# Side-chain substitutions in a minibinder against nitrogen regulatory protein P-II

A leucine on a helix of the nitrogen regulatory protein P-II marked this binding site, a hydrophobic side chain among largely polar neighbours. A 91-residue helical minibinder was modelled against it and altered one substitution at a time, with each mutant compared with the incumbent, the best design so far. All structures and outcomes were computed rather than measured, so every statement about binding is a prediction.

Target sequence: MKLYNVKLLTITCEILAQENIIEILKKHEITGYTTYEVDGNGARGLRGQGLKTEKNVKVEVIMREEKLQDIVEEISRTLFANYAIVLYVSDVGVLRPEKF

Starting binder sequence: SSDDISPGDRAFLEFLITKGRRYLREDPGNQDVLSQIVSHMYKLVAKNPRFQGEIYDEVRALAELADGDDLAEQQRAVAAAADRLEAALAR

Computed backbone of the complex, before any changes:
């Protein structure tokens, strides 16, 4: 069995920013991504005002390295100033690389 | 240096006004988005001295209503905050 190396882009963001993230992915012709809701109550230190815990979303996208730079650049340039966003890239192996 | 809202904060506040109104038309049951919109409006108002006083107090109260679990109150809070802040930005 052979695994092919590609990249996993993982983004954690406020649910309000999810639409903007998806629009950027679509602009760069990403056809598949996985999203799921998560609760944030961690080390971000944003809990001092007494409003309820902020809902977050995780977006996971597998892609070839060639697409990463433009996508990450657009997310950082257009969204980081206004939203709490954490993203990171992992190396992963896939069985069917022709889908990416 | 503490009197005017920065161009970036103004642009984001205008964006939040537009986005809040769009969600009220197109997805009015989305309680998490409605709450987060007013919360971001409140954060911008709180960090900008231009809004000290009545506007700050009103937006804070609306953010508290939007943070609750009453959908009708959340929808009214988004609409009221958008109207109030649009008027404040026009000056």
């Amino acid at each position: 069995m052979k695994l092919y190396n590609v990249k996993l882009l993982t983004i954690t963001c406020e649910i309000l920013a999810q639409e903007n993230i998806i629009e950027i992915l679509k602009k760069h012709e990403i056809t598949g991504y996985t999203t799921y809701e998560v609760d944030g109550n961690g080390a971000r230190g944003l809990r001092g005002q007494g409003l309820k815990t902020e809902k977050n979303v995780k977006v996971e996208v597998i892609m070839r390295e060639e697409k990463l730079q433009d996508i990450v650049e657009e997310i950082s340039r257009t969204l980081f100033a206004n939203y709490a966003i954490v993203l990171y890239v992992s190396d992963v192996g896939v069985l069917r690389p022709e889908k990416f | 240096s503490s009197d005017d809202i920065s161009p970036g904060d103004r642009a984001f506040l205008e964006f939040l006004i537009t986005k809040g109104r769009r969600y009220l038309r197109e997805d009015p049951g989305n309680q998490d988005v409605l709450s987060q919109i007013v919360s971001h409006m409140y954060k911008l108002v709180a960090k900008n001295p231009r809004f000290q006083g009545e506007i700050y107090d009103e937006v804070r109260a609306l953010a508290e209503l939007a943070d609750g679990d009453d959908l009708a109150e959340q929808q009214r809070a988004v609409a009221a905050a958008a109207d109030r802040l649009e008027a404040a930005l026009a000056r």

At the start, binder Lys19, Gln36 and Ile37 surrounded that leucine, target Leu16. The binder's first helix also reached target Glu19, Asn20, Asn82 and Tyr83, its second met target Glu14, Ile15 and Lys55, and its third touched target Leu51 and Lys52.

## 1. Isoleucine 55 to glutamate

Binder Ile55, in the third helix, had no stable contact with the target. Predicted affinity rose with glutamate, and this mutant became the incumbent. Glu55 made no contact either, although binder Gln36 gained a hydrogen bond to the backbone of target Ile15. The benefit was presumably indirect.

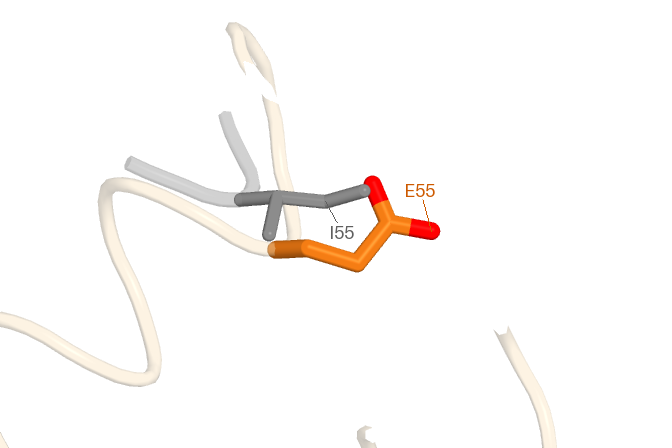
Isoleucine 55 to glutamate, with the old side chain gray and the new one orange; target residues, blue in close-ups, are too distant to appear here. These views use one predicted model apiece and draw its polar contacts as dashes; the discussion ignores those that don't recur across predictions.

## 2. Leucine 16 to tyrosine

The binder's own Leu16, in the first helix, only grazed target Leu16. Tyrosine sent predicted affinity sharply down, and the complex could not be modelled with confidence. The larger ring may not have fitted a space suited to leucine.

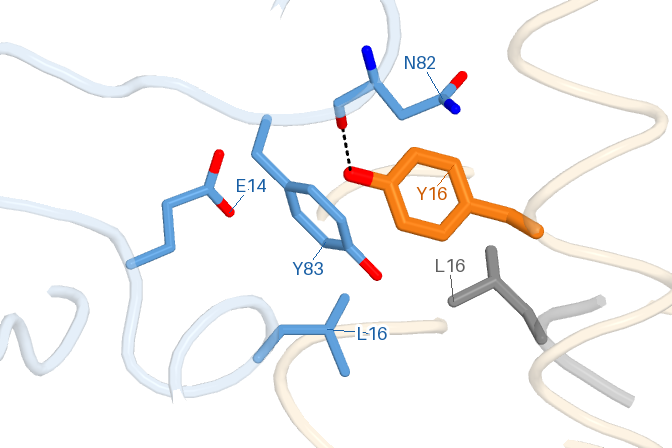
Binder leucine 16 to tyrosine, with target Glu14, Leu16, Asn82 and Tyr83.

## 3. Tyrosine 56 to valine

On the binder's third helix, Tyr56 formed no lasting interaction with the target. Valine raised predicted affinity and was carried forward alongside Glu55. It too lacked a partner on the target, so the contacts did not explain the gain.

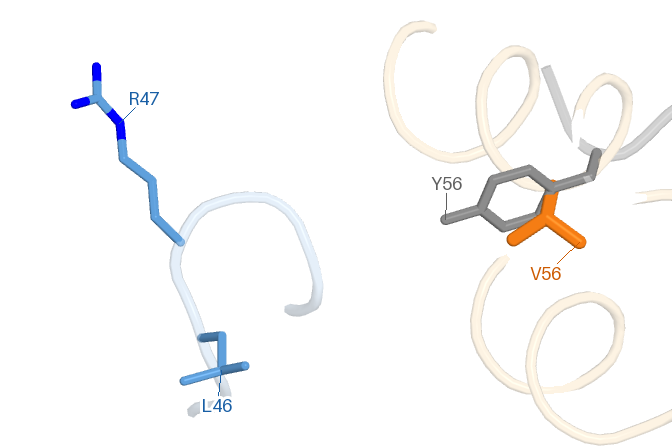
Tyrosine 56 to valine, with target Leu46 and Arg47.

## 4. Threonine 18 to glutamate

Binder Thr18 lay in the first helix without engaging the target. Predicted affinity stayed about level with glutamate, and threonine remained. The new side chain found no partner either, which probably explained the tolerance.

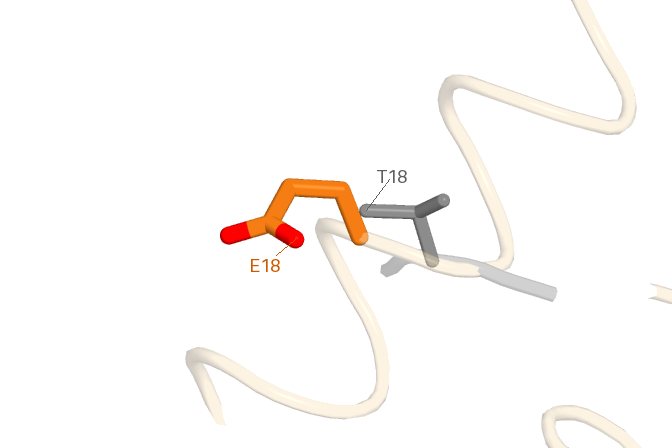
Threonine 18 to glutamate, with no target residue near enough to draw.

## 5. Arginine 22 to lysine

From the first helix, binder Arg22 formed a salt bridge with target Glu19. With lysine, predicted affinity fell, and the incumbent stood. Lys22 kept the charge but lost the bridge, while binder His40 came to rest against target Tyr83. Lysine's shorter reach could account for the missing bridge, though not necessarily for the fall.

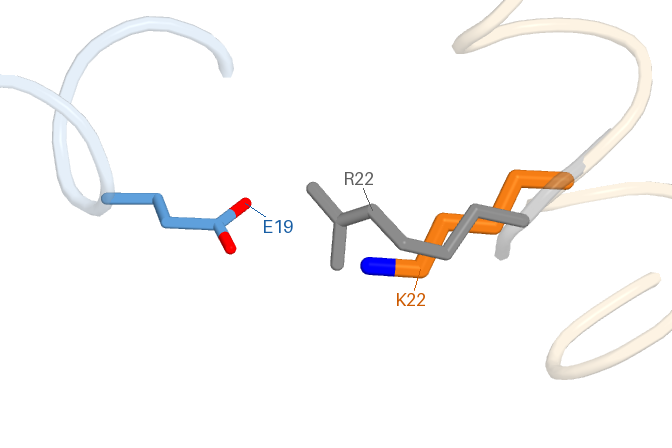
Arginine 22 to lysine, with target Glu19.

## 6. Phenylalanine 15 to glutamate

Binder Phe15, in the first helix, lightly brushed target Asn20 and Tyr83. Glutamate brought a large rise in predicted affinity and joined Glu55 and Val56 in the incumbent.

Glu15 hydrogen-bonded to both target residues, whose amide and hydroxyl groups can donate to a carboxylate. Binder Lys19 also gained a hydrogen bond to target Tyr83 and packing against target Glu19, while binder Val33 settled against target Ile15. The likely advantage was a connected polar network in place of a poorly engaged ring.

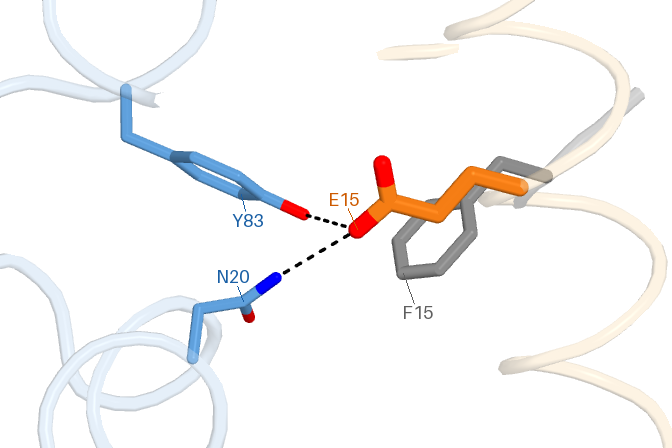
Phenylalanine 15 to glutamate, with target Asn20 and Tyr83.

## 7. Glutamate 15 to glycine

The binder's new Glu15 linked target Asn20 and Tyr83. Replacing it with glycine lowered predicted affinity, so glutamate stayed. Both hydrogen bonds vanished with the side chain, supporting the idea that they contributed. Glycine's flexibility may also have weakened the helix.

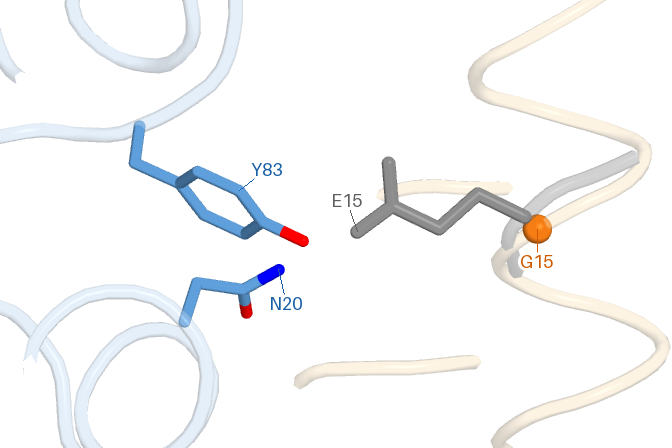
Glutamate 15 to glycine, with target Asn20 and Tyr83.

## 8. Histidine 40 to arginine

Binder His40, in the second helix, lay against target Glu14 and hydrogen-bonded to it. Predicted affinity fell for the arginine mutant, which was set aside.

Arg40 formed a salt bridge with target Glu14 and a hydrogen bond to the backbone of target Asn82, and binder Asp32, Ser39 and Lys43 gained contacts too. However, binder Lys19 and Val33 lost their packing against target Leu16, and binder Gln36 lost its bond to target Ile15. The fit around the leucine may have been worth more than the additions.

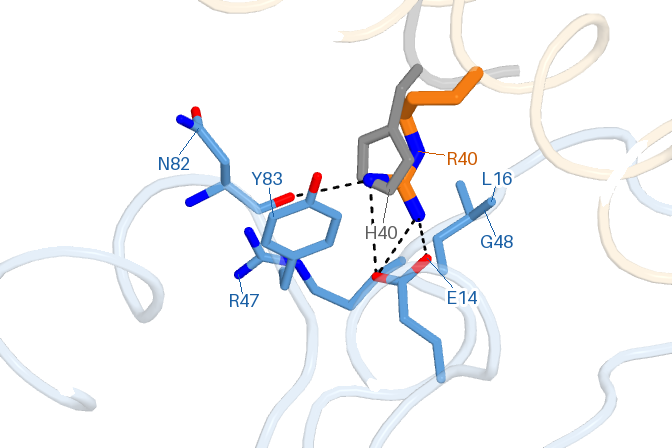
Histidine 40 to arginine, with target residues including Glu14, Leu16 and Asn82.

## 9. Aspartate 69 to threonine

Asp69, in a binder loop, made a salt bridge with target Lys52. Threonine left predicted affinity essentially unchanged and was not adopted. The bridge disappeared, as did the hydrogen bond from the backbone of binder Gly68 to the same lysine, suggesting that these loop contacts added little.

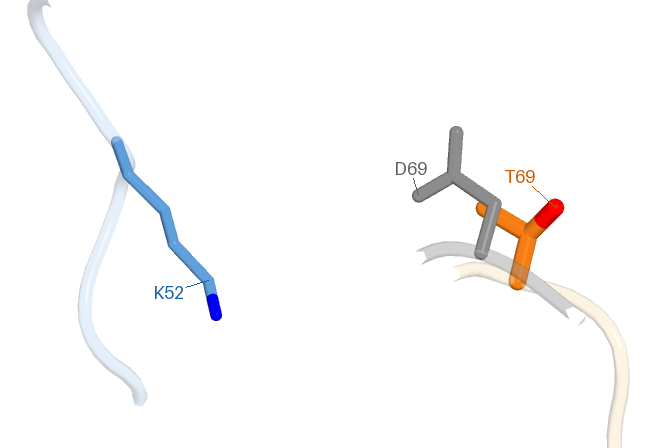
Aspartate 69 to threonine, with target Lys52.

## 10. Arginine 22 to glutamate

Binder Arg22 was still paired with target Glu19. Reversing its charge caused a steep fall in predicted affinity. Glu22 held no stable contact and the binder shifted, separating its Lys19 from target Glu19 and its Val33 from target Ile15. Repulsion between the two carboxylates was a plausible cause.

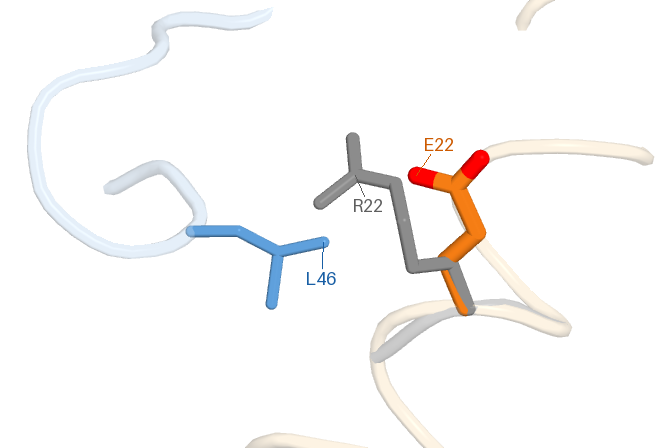
Arginine 22 to glutamate, with the old binder laid onto the new pose and target Leu46 drawn.

## 11. Arginine 22 to asparagine

Here a neutral amide replaced binder Arg22, the salt-bridge partner of target Glu19. Predicted affinity hardly moved, and arginine was retained. Asn22 did not engage the target, and binder Gln36 lost its bond to the backbone of target Ile15.

The bridge thus appeared dispensable, and avoiding negative charge seemed more important. The earlier fall with lysine, on a different incumbent, remained unexplained.

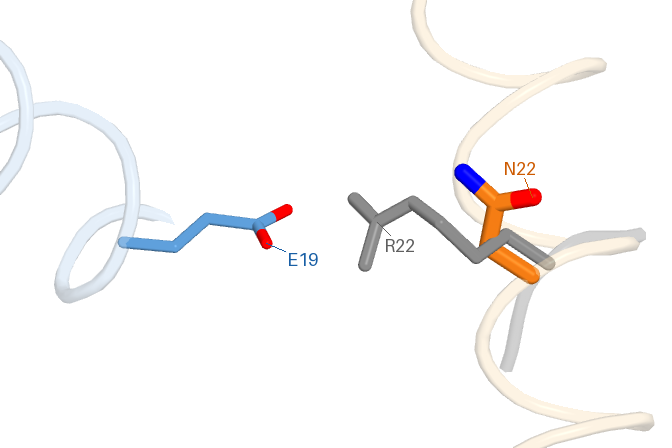
Arginine 22 to asparagine, with target Glu19.

## 12. Leucine 16 to glutamate

Binder Leu16 had only glancing contact with target Leu16. Predicted affinity dropped heavily with glutamate. In a shifted pose, Glu16 hydrogen-bonded to target Asn20 and Tyr83, while binder Glu15 lost both those bonds and binder Lys19 lost its bond to the tyrosine. New packing by binder Phe12 and Tyr23 did not compensate.

Together with the tyrosine mutant, this suggested that leucine's size and nonpolar character helped position the surrounding interface.

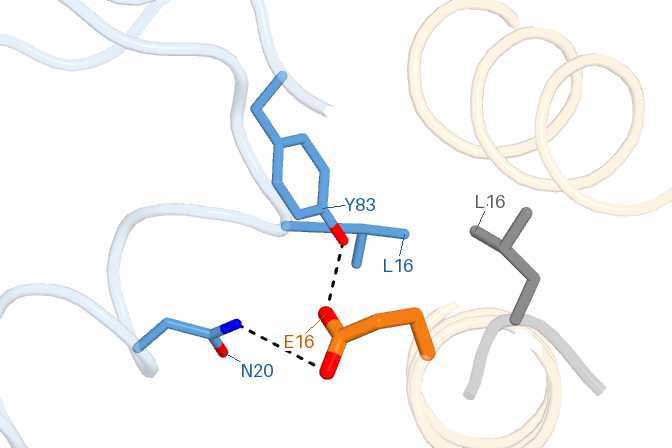
Binder leucine 16 to glutamate, with target Leu16, Asn20 and Tyr83.

## 13. Lysine 19 to glutamine

Binder Lys19 stretched from the first helix across target Leu16 and Glu19. It formed a salt bridge with that glutamate and hydrogen bonds to target Asn20, Tyr83 and the Leu16 backbone. Glutamine reduced predicted affinity and was dropped.

Gln19 merely skimmed target Glu19 and Asn20, and binder Glu15 lost both its hydrogen bonds. Lysine probably organized this network, using its carbon chain for packing and its charged tip for polar bonds.

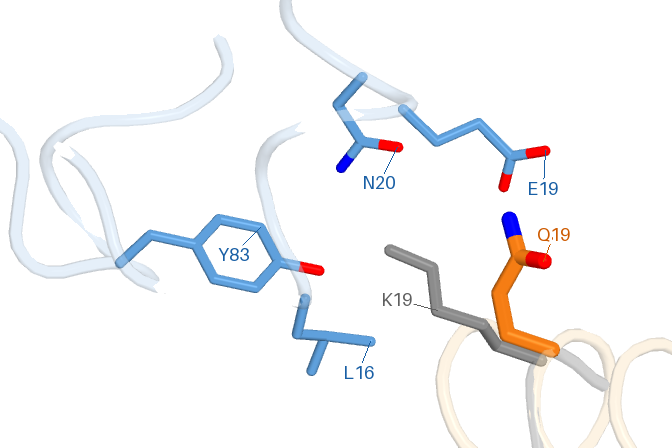
Lysine 19 to glutamine, with target Leu16, Glu19, Asn20 and Tyr83.

## 14. Glutamate 55 to aspartate

Binder Glu55 sat away from the target. Shortening it to aspartate made no appreciable difference to predicted affinity, so the incumbent stayed. Asp55 was likewise out of contact. Binder Gly68 and Asp69 let go of target Lys52, again at no evident cost.

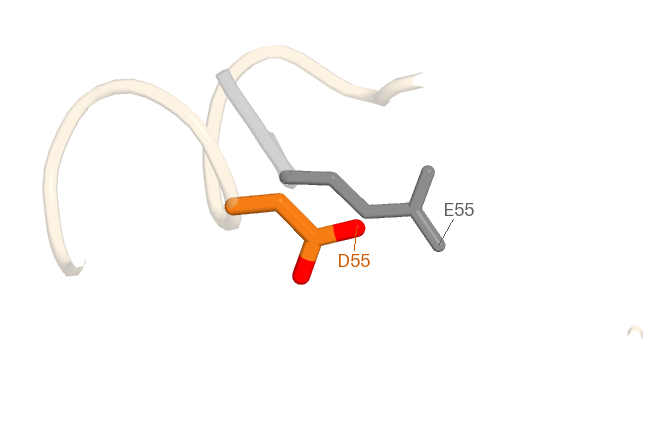
Glutamate 55 to aspartate, with no target residue within drawing range.

## 15. Isoleucine 37 to threonine

In the second helix, binder Ile37 pressed against target Leu16. A large fall in predicted affinity followed the change to threonine, and no reliable binding arrangement emerged. The smaller, more polar side chain probably covered the target leucine poorly, although there were no trustworthy new contacts to confirm this.

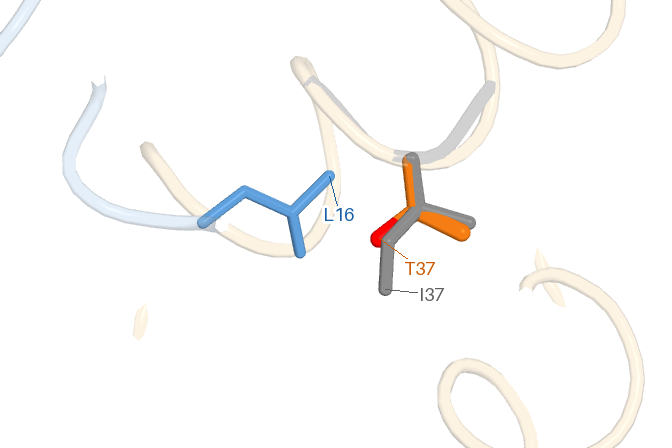
Isoleucine 37 to threonine, with the mutant laid onto the earlier design's pose beside target Leu16.

## 16. Phenylalanine 12 to aspartate

Binder Phe12, in the first helix, rested on target Asn82 and Tyr83. Aspartate cut predicted affinity severely. It hydrogen-bonded to target Asn82, but the binder moved, its Glu15 and Lys19 lost their bonds to target Tyr83, and its His40 traded packing on target Glu14 for that tyrosine. The ring had probably helped seat the helix.

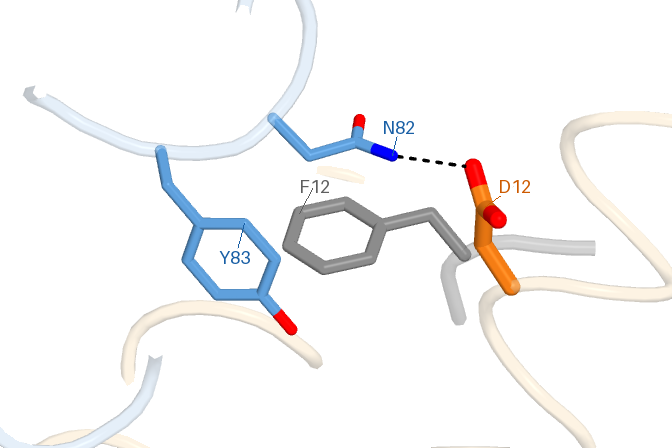
Phenylalanine 12 to aspartate, with target Asn82 and Tyr83.

## 17. Tyrosine 23 to histidine

Tyr23, on the binder's first helix, met target Glu19 through packing and a hydrogen bond. Predicted affinity held about steady with histidine, which was not carried forward. His23 kept the bond without the packing, so a smaller hydrogen-bonding ring seemed sufficient.

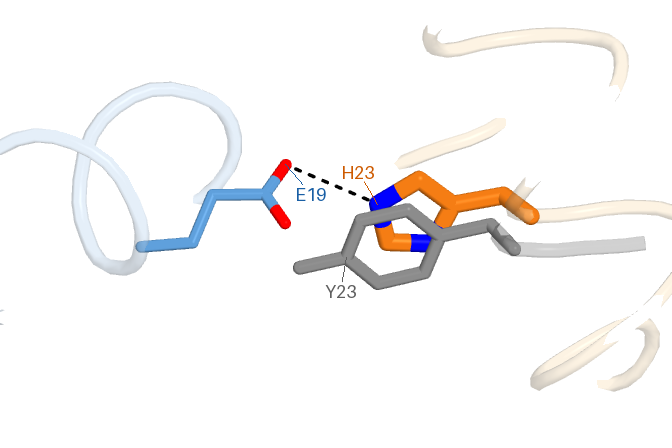
Tyrosine 23 to histidine, with target Glu19.

## 18. Phenylalanine 12 to methionine

Binder Phe12, lying against target Asn82 and Tyr83, was exchanged for another hydrophobic residue. With methionine, predicted affinity fell far below the incumbent's. Met12 touched the same two residues, and the one lost bond, from binder Gly68 to target Lys52, had seemed expendable before. The contacts did not explain the fall, though both substitutions here were consistent with a need for a flat, rigid ring.

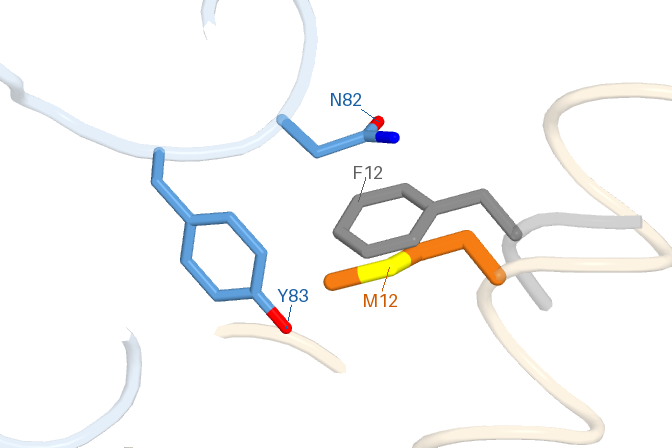
Phenylalanine 12 to methionine, with target Asn82 and Tyr83.

## The final design and what the predictions favored

The best design was mutant 6, combining isoleucine 55 to glutamate, tyrosine 56 to valine and phenylalanine 15 to glutamate. Its predicted affinity was far above the starting design's, and its interface was modelled with confidence.

Final binder sequence: SSDDISPGDRAFLEELITKGRRYLREDPGNQDVLSQIVSHMYKLVAKNPRFQGEEVDEVRALAELADGDDLAEQQRAVAAAADRLEAALAR

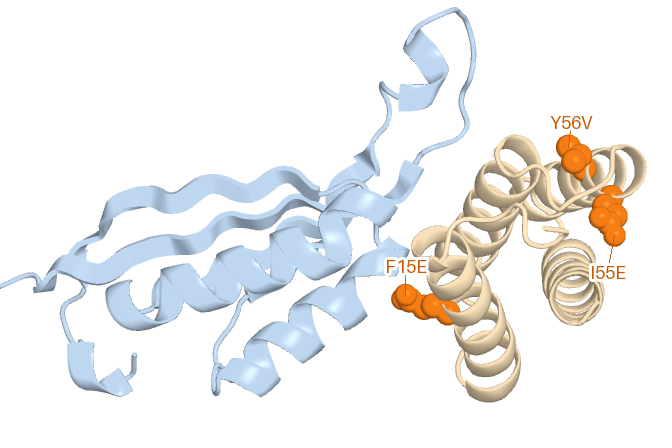
The whole final complex, with the target pale blue, the binder pale orange and the side chains that differ from the start as orange spheres.

The predictions favored hydrophobic cover for target Leu16 beside a polar network on target Glu19, Asn20 and Tyr83. On the binder, that meant isoleucine at 37, leucine at 16 and phenylalanine at 12 for fit, with glutamate at 15 and lysine at 19 for the network. Histidine was preferred to arginine at 40, and either tyrosine or histidine served at 23. Binder Val33 and Gln36 also contacted the target leucine but were never varied. Away from the interface, an acidic residue at 55 and valine at 56 were favored for unclear reasons.

The substitutions to avoid, by these predictions, were negative charge at binder positions 12, 16 or 22, a bulky ring at 16, a small polar residue at 37 and loss of the ring at 12. Salt bridges from binder positions 22 and 69 appeared optional, and extra contacts did not pay when they came with a disturbed fit around target Leu16 or Tyr83.